Target, a SAWADEE domain-containing protein from Kalanchoe fedtschenkoi (possibly a single domain of it): MHAEFFPAMEMDHQDRNNTSPNEWAKLSTVPKVRPANKPLDGSKKGKDDEADLSKVEFEARSSKDGAWYDVDRILSHRSLPSGEVEVHVRFLGFGADEDEWVNLASSVRERSVPIEPYDCHLVNVGDILLCYQEKRDQAIYYDVRVLEIERRTHDMRGCRCLFSVQKEYDKSEEKVWLRRLCWCRKSPGH

Starting design, a 66-residue minibinder: MSAEEFLEEVIEFFEEFMRDDFGGDNRDYQALYMILLRARDEAKDPEEKEAFEELIEALWKRWEIQ

The two are predicted to dock like this:
Amino acid sequence: MHAEFFPAMEMDHQDRNNTSPNEWAKLSTVPKVRPANKPLDGSKKGKDDEADLSKVEFEARSSKDGAWYDVDRILSHRSLPSGEVEVHVRFLGFGADEDEWVNLASSVRERSVPIEPYDCHLVNVGDILLCYQEKRDQAIYYDVRVLEIERRTHDMRGCRCLFSVQKEYDKSEEKVWLRRLCWCRKSPGH
Amino acid sequence: MSAEEFLEEVIEFFEEFMRDDFGGDNRDYQALYMILLRARDEAKDPEEKEAFEELIEALWKRWEIQ
Repeated sequence: MHAEFFPAMEMDHQDRNNTSPNEWAKLSTVPKVRPANKPLDGSKKGKDDEADLSKVEFEARSSKDGAWYDVDRILSHRSLPSGEVEVHVRFLGFGADEDEWVNLASSVRERSVPIEPYDCHLVNVGDILLCYQEKRDQAIYYDVRVLEIERRTHDMRGCRCLFSVQKEYDKSEEKVWLRRLCWCRKSPGH
Repeated sequence: MSAEEFLEEVIEFFEEFMRDDFGGDNRDYQALYMILLRARDEAKDPEEKEAFEELIEALWKRWEIQ
């Protein structure tokens, strides 16, 4: 299969709020808190199909650090000879210098959602989940594999279970509360 | 949702979106572009994949007019 180019590969170039990569580093601003807080008005009445698609948000895995970041826009796509599709991604909060070509099937997915406390029993050893990690005001999201679960009775603060997880990227391990874990949506990267 | 149901819903949404002269802003086009790409990737039949590529081309042509 040949790689294919679309005539409209040039998308909106007039992103005047583009920030250069070095300005991102200067700001030290971490990507937004995402999963836990979706305090919003929900869908408007009379717009079921529009509301569904307009609410779909995506994340993509950067090849530079193996972490998942919110997608601002897809600039173009190409078909590889293998039949695989790659997309050219603009990451939310980053400039054009951080754009990447990533594999659509393995490195792009619908944005992960938090695991609700009532669903903690659905988490099993061996599951692949997304784990929130905070370092120096930065929120970084990595795929983790659940190694062990210490089940405990929940209380008024919510889930009290402890999850031993291993980051897929560097194999490091830590114990986390459920609140740091999210379901990987659709095609969780195998 | 099954893969077949997903593909059918994508086609239905695409048709409704294209029928509306004021179908959306840049975010709506981006979301639909991505959904069409996922549908193309999920389709196993080469003829289905090509059909989704045609929908993507139609989307881009309309987007350029916006």

The site centered on the target strand from D72 to H77, together with nearby F58, L104 and V108. In the starting design, binder helix 2 made most of the contacts: Q30 and Y33 lay against that strand, and M34 sat among the target's hydrophobic side chains. From helix 3, binder E53 hydrogen-bonded to target H77.

All structures and verdicts on binding were computed, not measured. Each candidate was built on, and compared with, the parent, meaning the best design so far. Substitutions always refer to the binder.

## Candidate 1

Q30N/A31R was predicted to boost binding and became the parent. The binder adopted a different pose, in which the shorter N30 kept the backbone hydrogen bond to target I74, added one to D72 and packed against F58. A31 had only grazed target L53, whereas R31 formed a salt bridge with target E57. Either substitution could have supplied the gain.

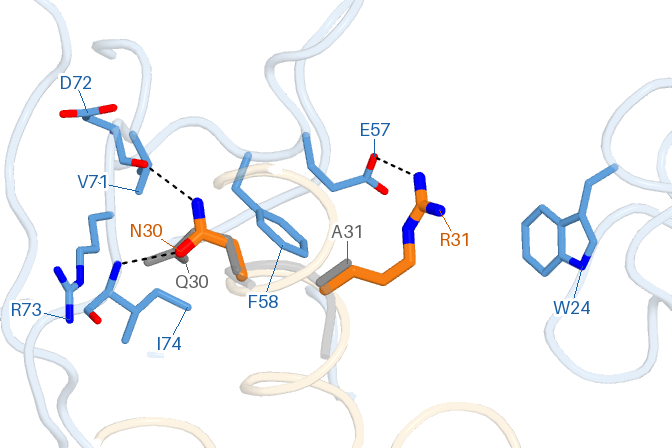
Q30N/A31R near target E57, F58 and D72–I74, with the old binder overlaid on the new pose, old side chains gray, new ones orange and target residues blue. Dashes in these pictures mark polar contacts in a single prediction; the discussion ignores those that don't recur across predictions.

## Candidate 2

D25G/N30A/R31E was far inferior by the score, and no reliable pose emerged. The substitutions removed loop residue D25's salt bridge to target K55 and the amide of N30, and put an acid where R31 had paired with target E57. Their separate costs were unknown.

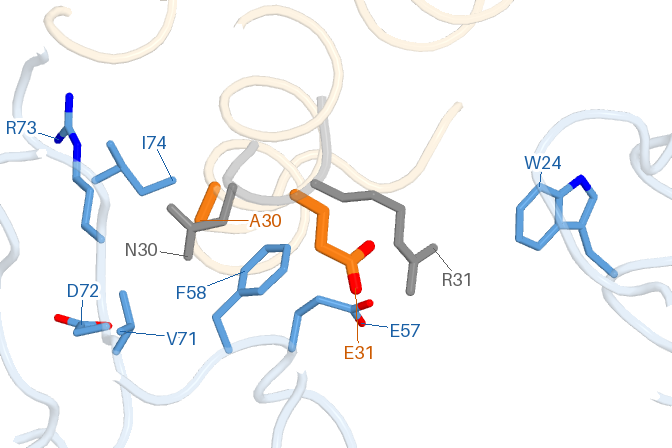
N30A/R31E overlaid on the parent's pose, near target E57, F58 and D72–I74.

## Candidate 3

E9N/R27Y/Y33E was expected to hurt badly. The model could not place this binder with confidence. E9, in helix 1, had made no lasting contact, so the likelier causes were the losses of R27, which had lain against target K55 and E57, and Y33, which had covered I74, S76 and H77 and hydrogen-bonded to H77.

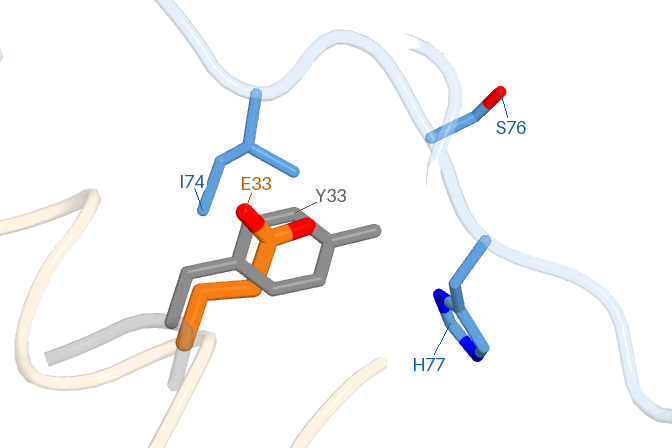
Y33E overlaid on the parent's pose, beside target I74, S76 and H77.

## Candidate 4

E9Q/W63Y was predicted to be tolerated, with no real gain, so the parent stayed. Position 9 remained out of contact, and in helix 3 tyrosine rested on target R73 as tryptophan had. Binder R27 picked up a salt bridge to target E57 without evident benefit.

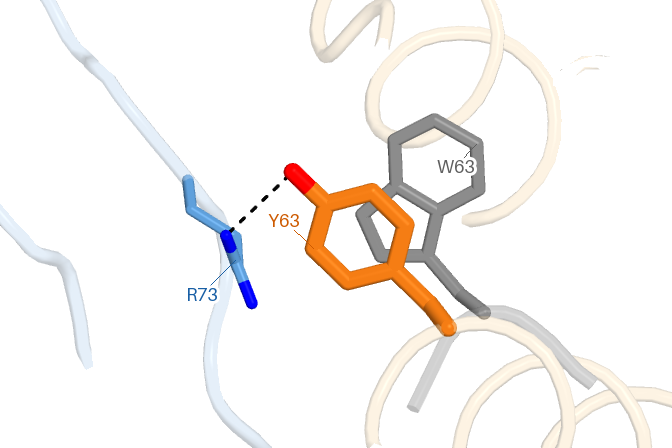
W63Y beside target R73.

## Candidate 5

With R27K the modelled interaction got stronger, and the lysine was carried forward. Arginine had packed against target K55 and E57, while lysine concentrated on E57 and formed a salt bridge. Better charge pairing may have helped, although a similar bridge had brought no net gain in candidate 4.

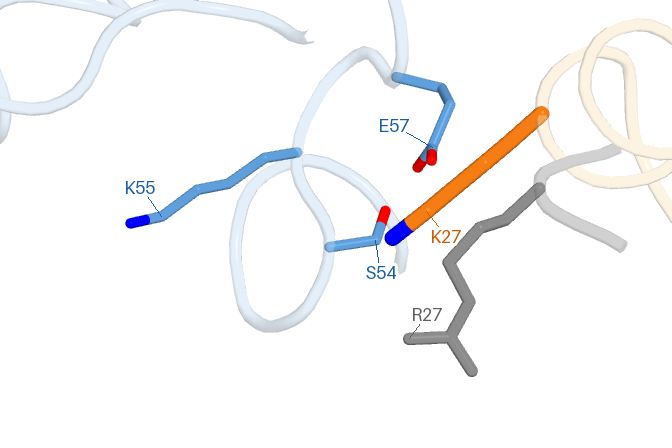
R27K near target S54, K55 and E57.

## Candidate 6

N26R/N30M was predicted to be severely damaging and left the pose uncertain. Both helix 2 asparagines had hydrogen-bonded to the target strand, N26 to the side chain and backbone of D72, and N30 to the backbone of D72 and I74. The longer replacements probably could not reproduce this close polar fit.

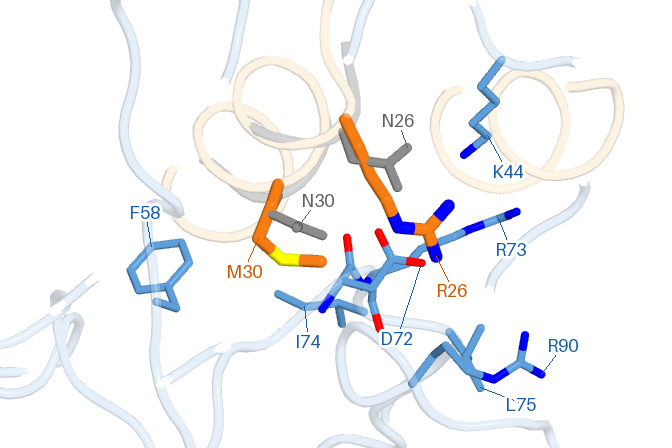
N26R/N30M overlaid on the parent's pose, near target F58 and D72–L75.

## Candidate 7

Y29F/E53L was predicted to diminish binding sharply. Without a hydroxyl, F29 lost the hydrogen bond to the target I74 backbone and only brushed the strand. Binder L53 likewise lost the glutamate's bond to target H77, and the R31 salt bridge to target E57 disappeared. Hydrophobic groups seemed poor substitutes for these polar links, though neither was tested alone.

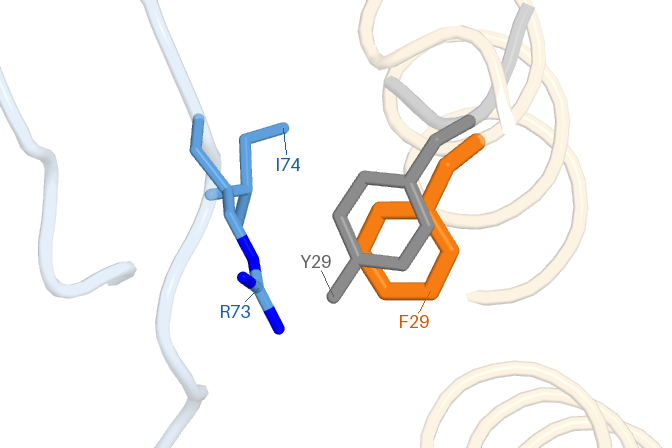
Y29F beside target R73 and I74.

## Candidate 8

L37M/I56V was inferior by the score. Both positions still packed on target H77, and M37 also reached target V87, so the contacts did not explain the decline.

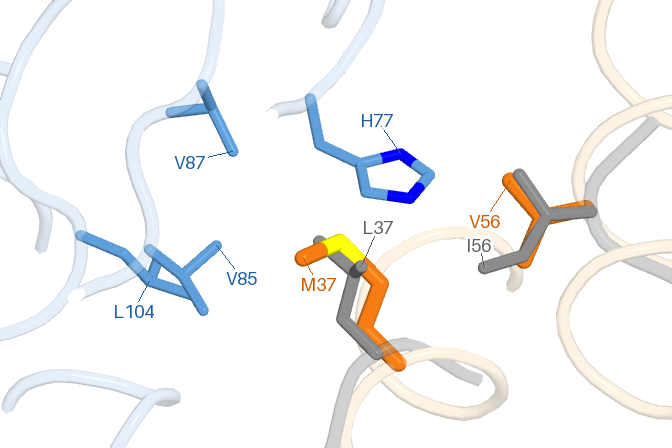
L37M/I56V near target H77, V85, V87 and L104.

## Candidate 9

The modelled interaction got weaker with E64R. Near the end of helix 3, E64 had formed a salt bridge with target R73. The arginine made only a backbone hydrogen bond to that residue, and the pose shifted, plausibly because two positive charges now lay close together.

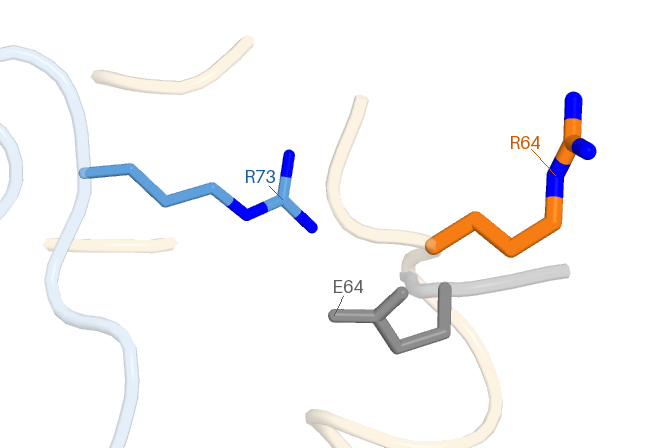
E64R beside target R73, with the old binder overlaid on the new pose.

## Candidate 10

N26G/E53Q/I56V was expected to hurt greatly and gave no dependable pose. Glycine removed the side chain that had bonded to target D72 and may have loosened helix 2. The other substitutions altered two partners of target H77, so the cause could not be isolated.

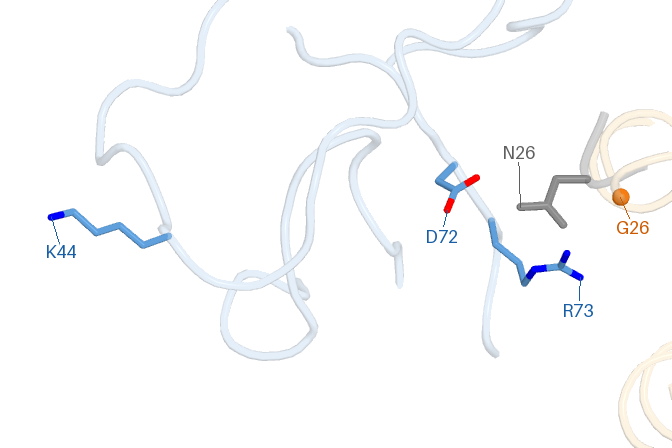
N26G near target K44, D72 and R73.

## Candidate 11

For K27E/Y33T, predicted binding fell steeply and the binder's placement became unreliable. Glutamate would face a like charge at target E57, the lysine's former partner. Threonine was probably too short to span target I74 to H77 as tyrosine had.

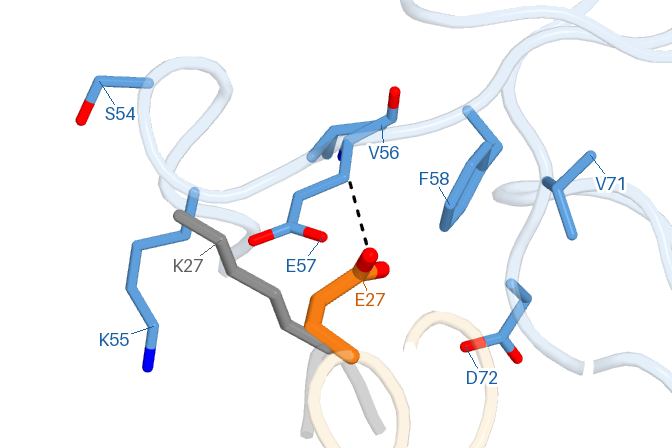
K27E near target S54–F58.

## Candidate 12

M34K alone was predicted to be highly damaging, with no convincing pose. Methionine had nestled among target F58, I74, L104 and P188. A charge would be costly to bury there, which suggested that this position needed a nonpolar side chain.

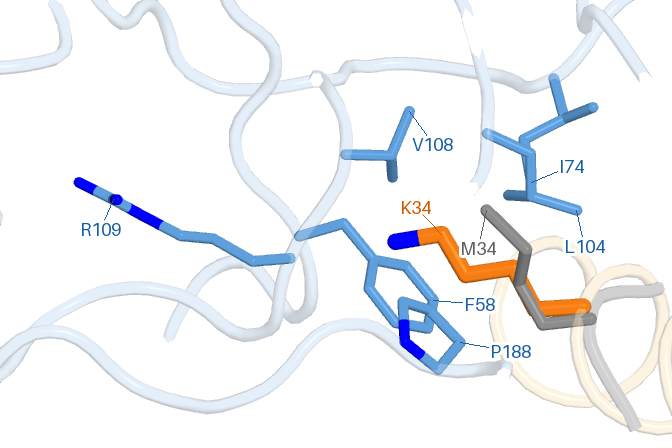
M34K overlaid on the parent's pose, among target F58, I74, L104 and P188.

## Candidate 13

M34L/R38I/E64Q was predicted to be advantageous and became the parent. L34 kept contact with target F58, I74 and P188, and I38 packed against P188 and G189, where arginine had scarcely reached P188. Binder Y29 and R31 gained packing on target I74 and F58, respectively. Q64 gave up the salt bridge to target R73, and K27 lost its bridge to E57. Improved nonpolar packing may have outweighed those losses.

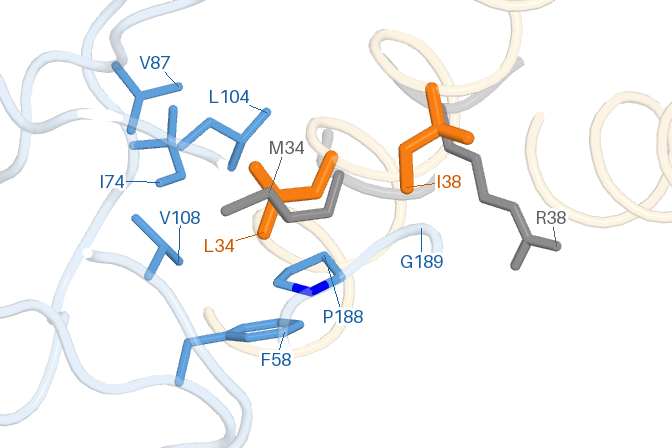
M34L/R38I near target F58, I74, L104, P188 and G189.

## Candidate 14

I56Q/W63Y was expected to hurt. Q56 still lay against target H77, but Y63 traded packing on target R73 for a backbone hydrogen bond. The pose shifted, and despite new contacts elsewhere, binder Y29 lost its hold on target I74. W63Y had been tolerated in candidate 4, which cast suspicion on I56Q, though the parent differed.

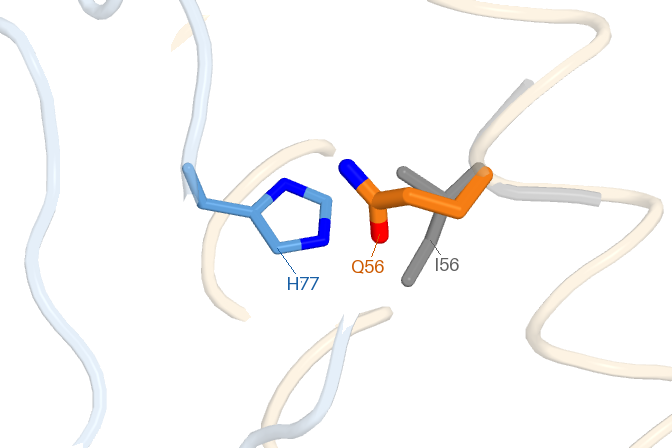
I56Q beside target H77, with the old binder overlaid on the new pose.

## Candidate 15

N26A/Y33H/I38V ranked far below the parent by the score and lacked a credible pose. Alanine could not replace the asparagine's hydrogen bonds to target D72, histidine offered a smaller ring to I74 through H77, and valine had less reach toward P188. Any of these might have contributed.

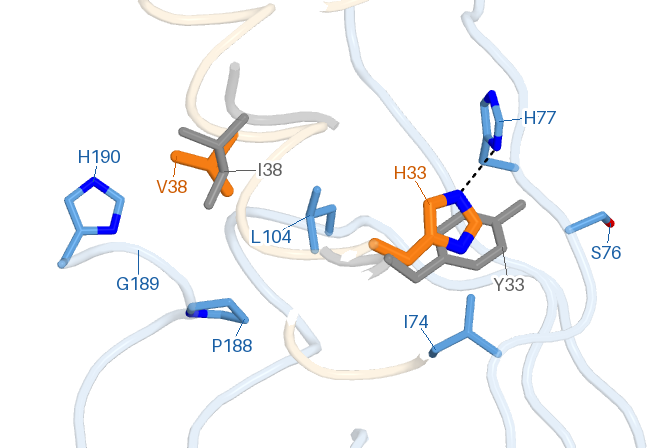
Y33H/I38V near target I74, S76, H77 and P188.

## Candidate 16

D25I/N26R made the modelled interaction much weaker. I25 lost the aspartate's salt bridge to target K55. R26, although opposite in charge to target D72, hardly met it and lost the asparagine's hydrogen bonds, suggesting that geometry mattered more than charge here. Binder D28 also came close to the like-charged target E57.

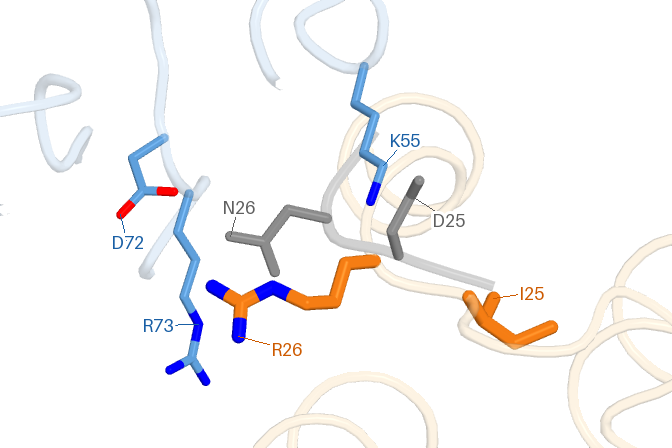
D25I/N26R near target K55, D72 and R73.

## Candidate 17

Y29D/R31W was predicted to diminish binding substantially. D29 gained a salt bridge to target R73 but lost the tyrosine's packing and hydrogen bond at I74. W31 packed on target V56 and F58 but gave up the arginine's bridges to E57 and E110. As the pose shifted, helix 3 lost contacts with target L75 and H77.

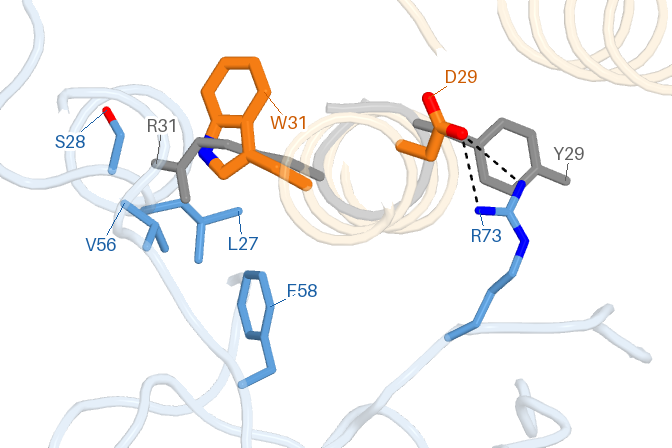
Y29D/R31W near target V56, F58 and R73, with the old binder overlaid on the new pose.

## Candidate 18

E9Y/E42Q was superior by the score and was kept. Neither position, in helices 1 and 2 respectively, touched the target consistently before or after, so the contacts offered no explanation.

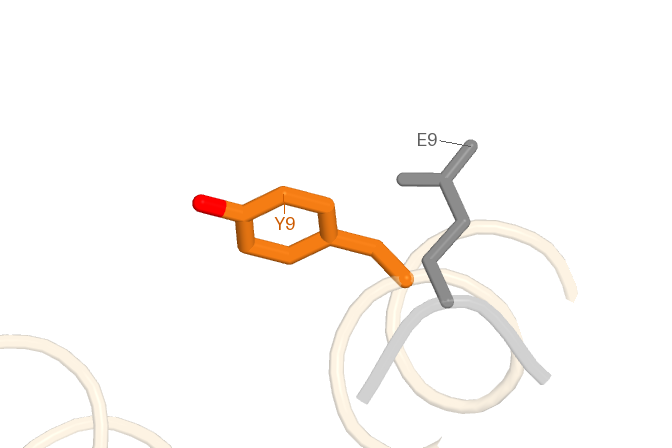
E9Y, with no target residue close enough to be drawn.

## The final design

Candidate 18 was the best overall, far superior to the start by the score and with a confidently predicted interface. It carried E9Y/K27 in place of the original E9 and R27, together with Q30N/A31R/M34L/R38I/E42Q/E64Q.

Final sequence: MSAEEFLEYVIEFFEEFMRDDFGGDNKDYNRLYLILLIARDQAKDPEEKEAFEELIEALWKRWQIQ

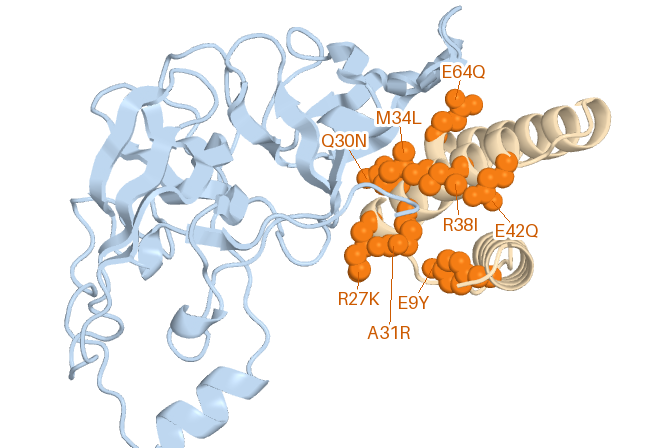
The final complex, with the target pale blue, the binder pale orange and side chains that differ from the start as orange spheres.

## What the target wanted

The predictions favored a helix that hydrogen-bonded along target D72 to H77, using short amides at binder positions 26 and 30 and tyrosines at 29 and 33. Beside these, they favored nonpolar side chains at 34, 37 and 38 against target F58, I74, L104 and P188. Binder K27 and R31 suited the acidic patch around target E57, and D25 complemented K55. From helix 3, E53 and I56 met target H77, W60 bonded to the L75 backbone, and an aromatic ring at 63 rested on R73.

The clearest things to avoid, each tested alone, were lysine at 34 and arginine at 64. Candidates that put acids at 27 or 31, shrank Y33, or removed the hydrogen-bonding groups of N26, Y29, N30 or E53 also fared much worse in the predictions, but always with several substitutions at once, so those preferences were less certain.